# Mutating a minibinder against RNA polymerase subunit omega

The target was DNA-directed RNA polymerase subunit omega from a Planctomycetota bacterium.

Target sequence: MYHHAEKMELTLPQRLQRYVGGSFERTVLLQKRIRQLVRGDSPLFDAELEHIDNPIEIALVELERDLVELVEEEVEEKPTLD

Starting binder: SITLKELIERTARKYGISEETAENAVLYGNFYAIANGLELIEDENGEAVLSEEDEELIIESIGEDDEDADAIIKAAIKGAVIALQQ

Modelled complex:
């Protein structure tokens, strides 16, 4: 039972807003991670064990748990045109 | 070109909902469109919109009978459209 027992559990939109909190950097990070997962990237935690199959929720959980390396990981893994 | 922050502020004012509620909805629609690869179509006026089918998918994913449900749905659709215009 949550500390707000009278209210519903937090919805995915509410969880997204709480993480982003007006931060456009976090919005961009979340957008990028969602695209990576949709393109076939593997979750950074055992999403099957936790019964999470929604890429939005997977990305959010990864970022909430600080599993995703920020800009440096993206740059290192995606070669630019040169 | 409108930013997500501007869209959120205008949406909250337009539909008479809190900025927090509008942000929840706009961000969700934005992320939903990206996650599901939605595409814009052209309406009879040449404007870029979501198809009725894709709007219904967003509506079902929200799945709420909240008093603000109509405003939340409209805000989410706007968030989805802006994601697909980038």
């Amino acid at each position: 039972m949550y500390h707000h027992a009278e209210k519903m559990e937090l919805t995915l939109p509410q969880r997204l807003q709480r993480y982003v909190g007006g931060s456009f950097e976090r919005t961009v990070l979340l957008q990028k991670r969602i695209r990576q997962l949709v393109r076939g990237d593997s979750p950074l935690f055992d999403a099957e064990l936790e019964h999470i199959d929604n890429p939005i929720e997977i990305a959010l959980v990864e970022l909430e748990r600080d599993l995703v390396e920020l800009v440096e990981e993206e740059v290192e893994e995606k070669p630019t045109l040169d | 070109s409108i930013t997500l922050k501007e869209l959120i502020e205008r949406t909250a004012r337009k539909y008479g909902i809190s900025e927090e509620t509008a942000e929840n909805a706009v961000l969700y629609g934005n992320f939903y469109a990206i996650a599901n690869g939605l595409e814009l179509i052209e309406d009879e006026n040449g404007e870029a919109v979501l198809s009725e089918e894709d709007e219904e998918l967003i509506i079902e994913s929200i799945g709420e009978d909240d008093e603000d449900a109509d405003a939340i749905i409209k805000a989410a659709i706007k968030g989805a459209v802006i994601a697909l215009q980038q």

Every structure and effect reported here was computed by a predictive model rather than measured.

## The binder's first two helices

Phe31Ile, in helix 2 of the binder, was predicted to weaken binding relative to the starting design, the first incumbent. It replaced a flat aromatic ring with a smaller, branched side chain. Neither design could be placed reliably on the target, so no contact explained the loss.

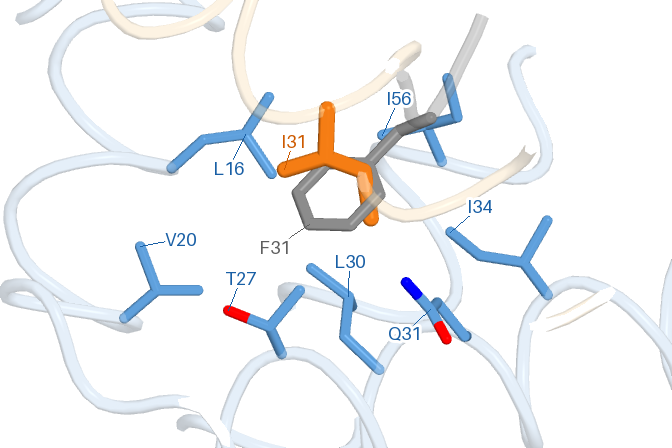
Phe31Ile near target Leu16, Leu30, Ile34 and Ile56, with the old side chain gray, the new one orange and target residues blue. Throughout, dashed lines are the polar contacts of just the one model drawn; the text follows the consensus of the predictions, so the two can differ.

The modelled interaction of the Ile34Phe mutant lost strength against the incumbent. Adding aromatic bulk to helix 2 left the binding mode unresolved.

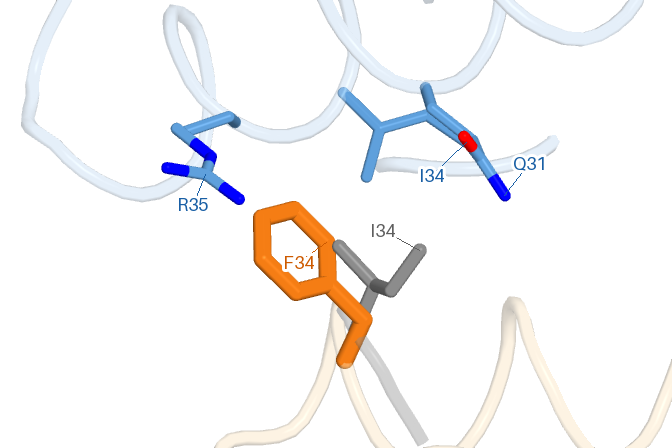
Ile34Phe with target Gln31, Ile34 and Arg35.

The binder bearing Leu4Phe in helix 1 and Tyr28Val, Asn30Ser and Ala35Tyr in helix 2 underperformed the incumbent in the prediction. With no dependable pose, the loss could not be traced to any one mutation.

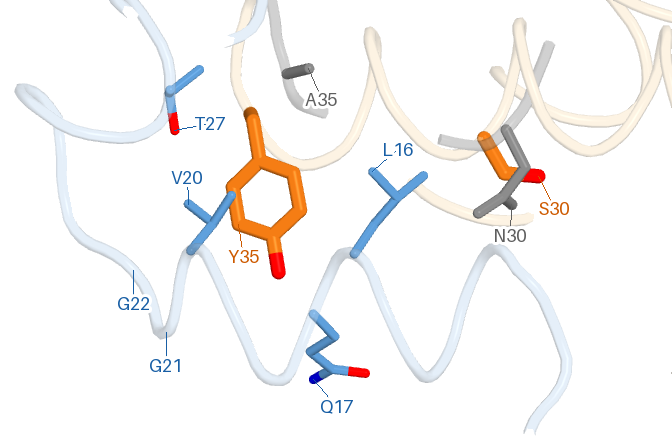
Ala35Tyr and Asn30Ser with target Leu16, Gln17, Val20 and Thr27, the old binder laid onto the new pose.

For Ile34Val, the computed verdict was destabilizing for binding. Trimming a carbon from this side chain did not settle the pose, just as enlarging it had not.

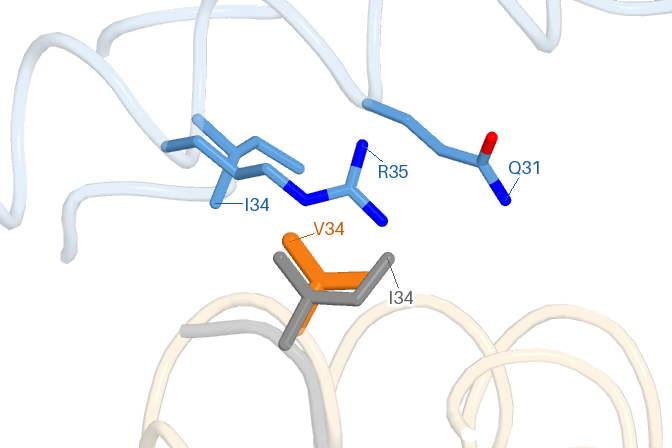
Ile34Val with target Gln31, Ile34 and Arg35.

Lys5Ile was predicted to weaken binding. A positive charge in helix 1 became a hydrophobic group, and the binder's placement stayed too uncertain to suggest a cause.

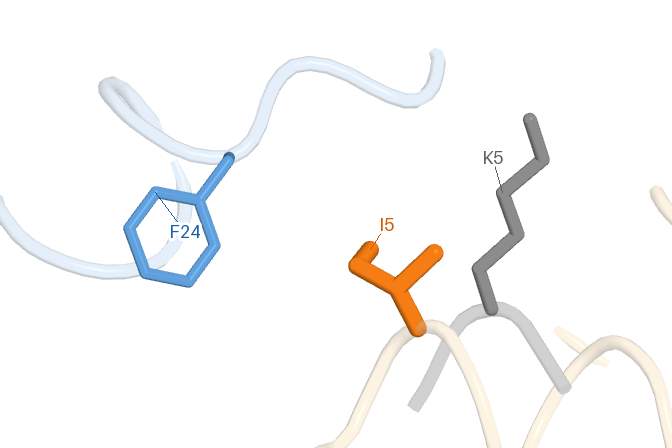
Lys5Ile with target Phe24.

The mutant combining Asn24Ser, Phe31Ile, Tyr32Leu and Ile34Tyr, all in helix 2, lost predicted strength against the incumbent. It too lacked a trustworthy pose, and the starting design stayed in place.

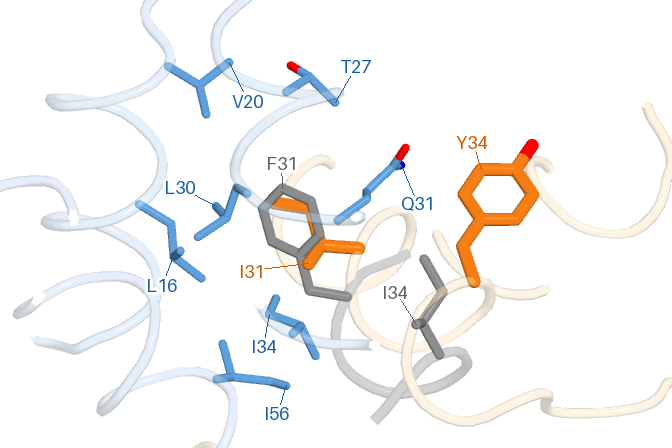
Phe31Ile and Ile34Tyr with target Leu16, Leu30, Gln31, Ile34 and Ile56.

## Around target Gln17 and Gln31

The binder bearing Glu23Gly outperformed the incumbent in the prediction and replaced it. A defined pose now emerged, in which Gly23, in helix 2, only grazed target Gln17. Glycine has no side chain to contribute, so the benefit probably came from removing a glutamate whose bulk or charge had hindered the helix's approach.

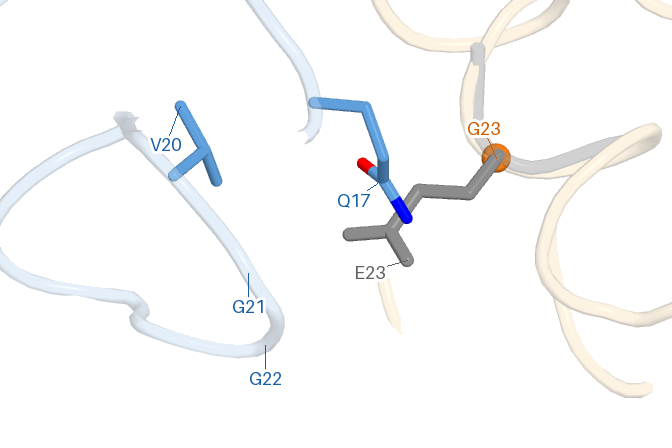
Glu23Gly with target Gln17, Val20, Gly21 and Gly22.

Asn30Ala was computed to be strongly destabilizing for binding. In the incumbent, Asn30 of helix 2 made a hydrogen bond to target Gln31. Alanine's methyl group cannot make that bond, and the mutant no longer had a reliable pose.

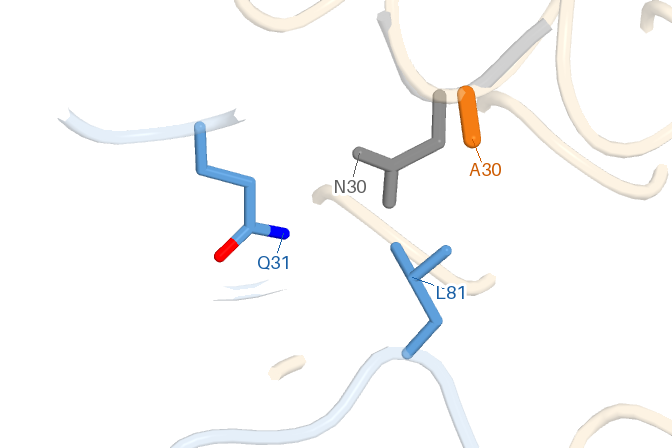
Asn30Ala with target Gln31 and Leu81.

Asn30Ser was predicted to weaken binding greatly. The pose again became uncertain, even though serine can form hydrogen bonds. Together, the two mutants suggested that pairing with target Gln31 needed the reach and geometry of the asparagine amide.

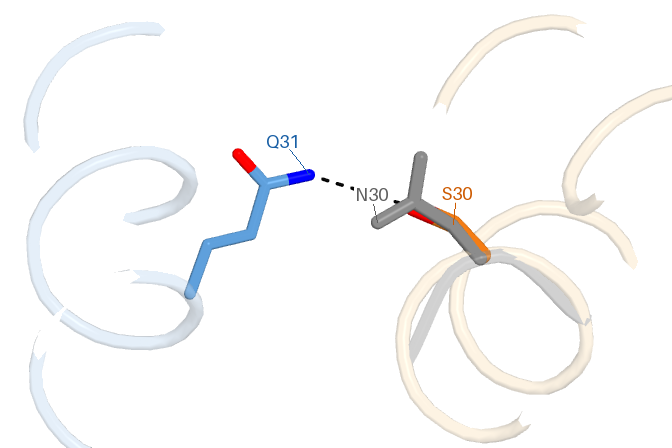
Asn30Ser with target Gln31.

The modelled interaction of the Asn24Glu mutant gained a great deal of strength, making it the new incumbent. Asn24, in helix 2, had rested against target Pro13 and Gln14. Glu24 kept both contacts and also reached target Gln17. Its extra length, its negative charge and its greater preference for helices were all plausible contributors.

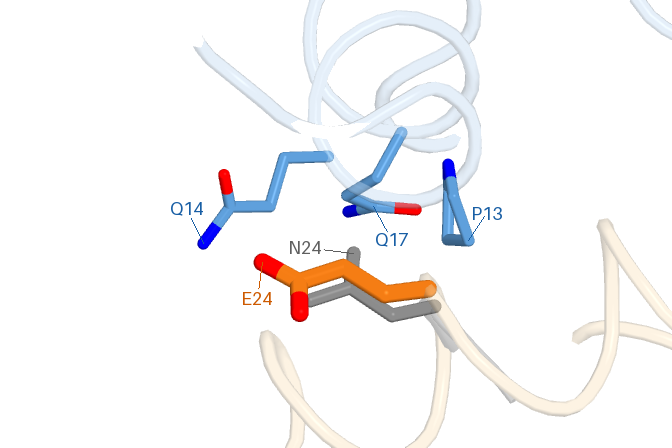
Asn24Glu with target Pro13, Gln14 and Gln17.

## A binder loop and the patch around target Ile56

The binder bearing Gly63Glu was predicted to perform like the incumbent, and the mutation was not kept. Neither residue at this loop position made steady contact with the target, so the added charge had no evident partner there.

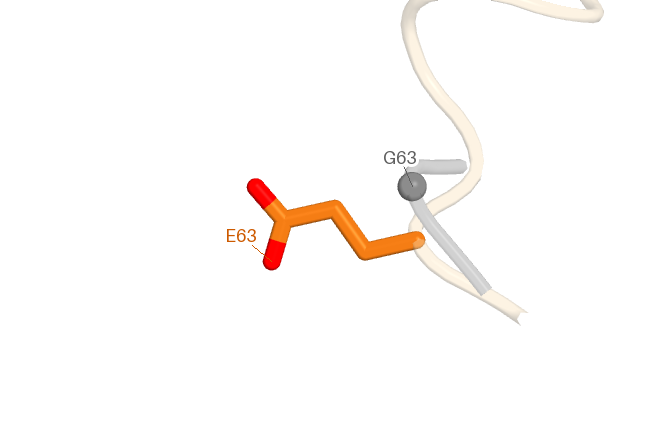
Gly63Glu, with no target residue close enough to be drawn.

For Tyr32Phe, the computed verdict was roughly neutral, and the incumbent stayed. Both rings at this helix 2 position merely brushed target Ile56, suggesting that the tyrosine hydroxyl did little at the interface.

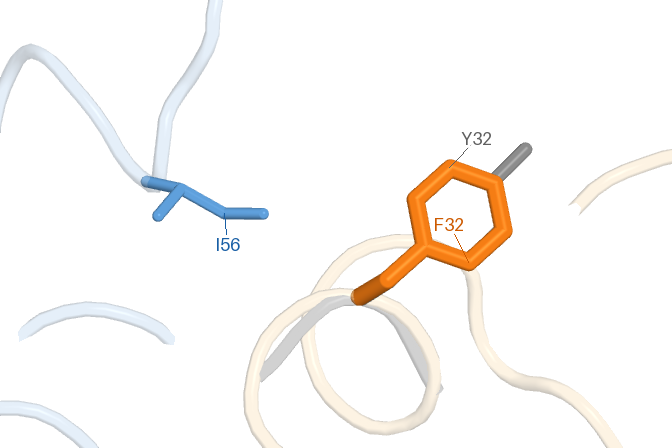
Tyr32Phe with target Ile56.

Phe31Val was predicted to weaken binding sharply. Phe31 had filled a largely hydrophobic patch formed by target Leu16, Thr27, Leu30, Gln31, Ile34 and Ile56. Valine retained only Leu30, Ile34 and Ile56, while binder Leu27 traded its contact with target Gln17 for one with Leu16. A short, branched side chain apparently could not span the patch, which might also have counted against isoleucine earlier.

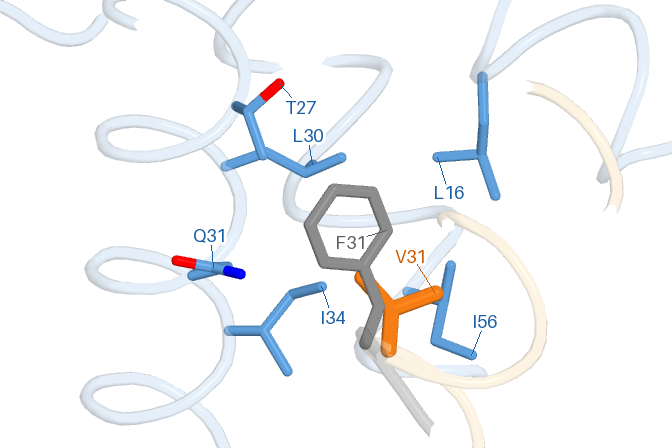
Phe31Val with target Leu16, Thr27, Leu30, Gln31, Ile34 and Ile56.

The mutant carrying Glu24Asp, Tyr28Val, Phe31Gln and Ile34Val lost much predicted strength against the incumbent, along with its defined pose. Besides the contacts of Glu24 and Phe31, it disturbed those of binder Tyr28 with target Leu12 and Pro13, and of binder Ile34 with target Gln31, Ile34 and Arg35. Shortening several packing side chains while putting a polar amide into the hydrophobic patch could have undermined the interface, but no mutation could be singled out.

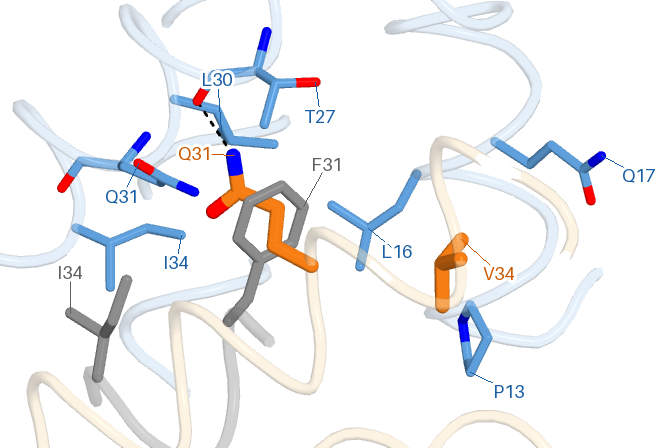
Phe31Gln and Ile34Val with target Leu16, Thr27, Leu30, Gln31 and Ile34.

The binder bearing Thr21Glu, Phe31Met, Gly37Glu and Gly63Glu outperformed the incumbent in the prediction, and all four mutations were carried forward. Met31 kept the phenylalanine's contacts except target Thr27, as might be expected of a long, flexible, hydrophobic side chain. Glu37, in a loop, lay against target Val38, where glycine had made no steady contact, and binder Tyr28 picked up target Leu16.

Glu21, in helix 2, and Glu63 stayed clear of the target, like the residues they replaced. Gly63Glu alone had been about neutral, but the credit could not be divided among the mutations.

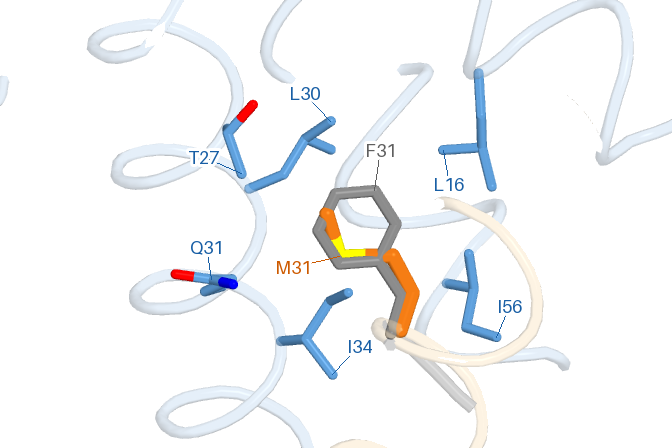
Phe31Met with target Leu16, Thr27, Leu30, Gln31, Ile34 and Ile56.

Ala35Val was computed to be strongly destabilizing for binding. Ala35, in helix 2, sat against target Ile56, and valine touched target Pro55 as well. However, binder Tyr28 lost target Leu16 and binder Glu37 lost target Val38. The larger side chain probably acted as a wedge, adding a local contact while displacing others on either side.

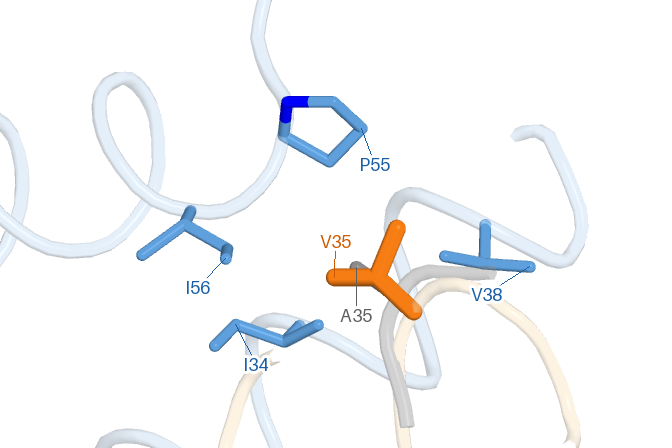
Ala35Val with target Ile34, Val38, Pro55 and Ile56.

## Binder positions 68 and 24

Asp68Asn left predicted binding essentially unchanged and was not kept. It removed a negative charge from a loop that made no lasting target contact at this position with either residue.

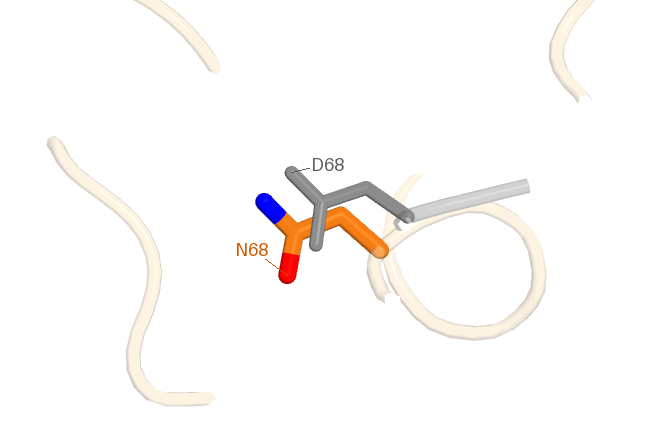
Asp68Asn, with no target residue close enough to be drawn.

The modelled interaction of the Glu24Asn mutant lost much strength against the incumbent. Asparagine touched the same target residues as glutamate, Pro13, Gln14 and Gln17, so the contacts did not explain the drop. The reversal supported the predicted preference for glutamate, but suggested that its charge or helix preference mattered more than simply reaching Gln17.

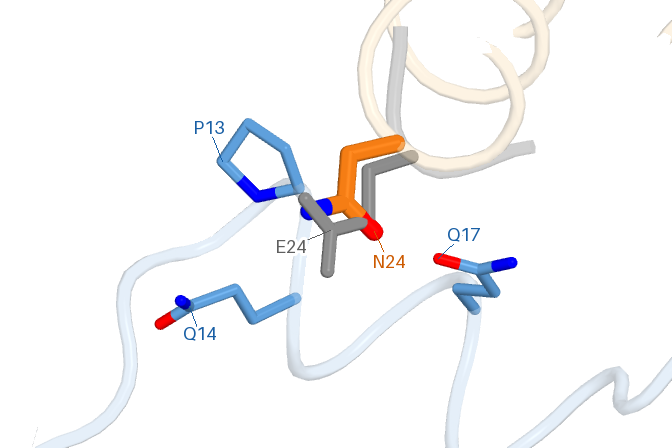
Glu24Asn with target Pro13, Gln14 and Gln17.

## The interface as a whole

The best design carried Thr21Glu, Glu23Gly, Asn24Glu, Phe31Met, Gly37Glu and Gly63Glu. It was predicted to bind far better than the starting design, through a confidently modelled interface.

Final binder: SITLKELIERTARKYGISEEEAGEAVLYGNMYAIANELELIEDENGEAVLSEEDEELIIESIEEDDEDADAIIKAAIKGAVIALQQ

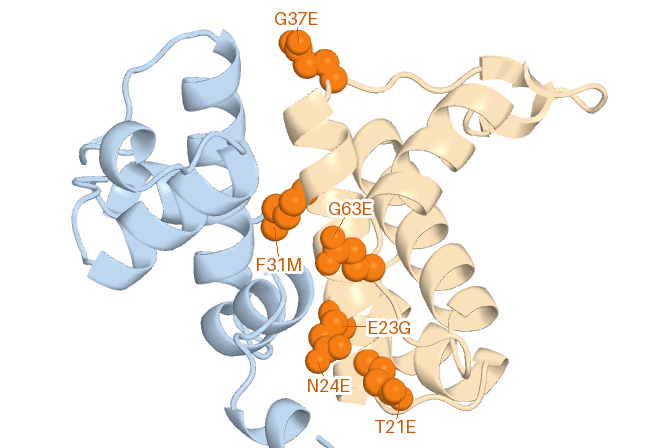
The final complex, with the target pale blue, the binder pale orange and side chains that differ from the start as orange spheres.

The predictions favored a binder that laid helix 2 along the target's helices, with a large hydrophobic side chain at position 31. Methionine or phenylalanine there covered target Leu16, Leu30, Gln31, Ile34 and Ile56. Beside it, the predictions favored asparagine at 30 for the hydrogen bond to target Gln31, and the small alanine at 35 against target Ile56. Earlier in the helix, they favored glycine over glutamate at 23, and glutamate over asparagine at 24, facing target Pro13, Gln14 and Gln17.

Further packing came from binder Leu27 on target Leu16, Gln17 and Val20, binder Tyr28 on target Pro13 and Leu16, and binder Ile34 on target Gln31, Ile34 and Arg35. Binder Glu37 extended the interface to target Val38, though its value was never tested alone.

The predictions argued against shortening position 30, placing valine or isoleucine at 31, swapping isoleucine at 34 for valine or phenylalanine, and enlarging position 35 to valine. The mutations tried at 32, 63 and 68, which touched the target lightly or not at all, made little computed difference.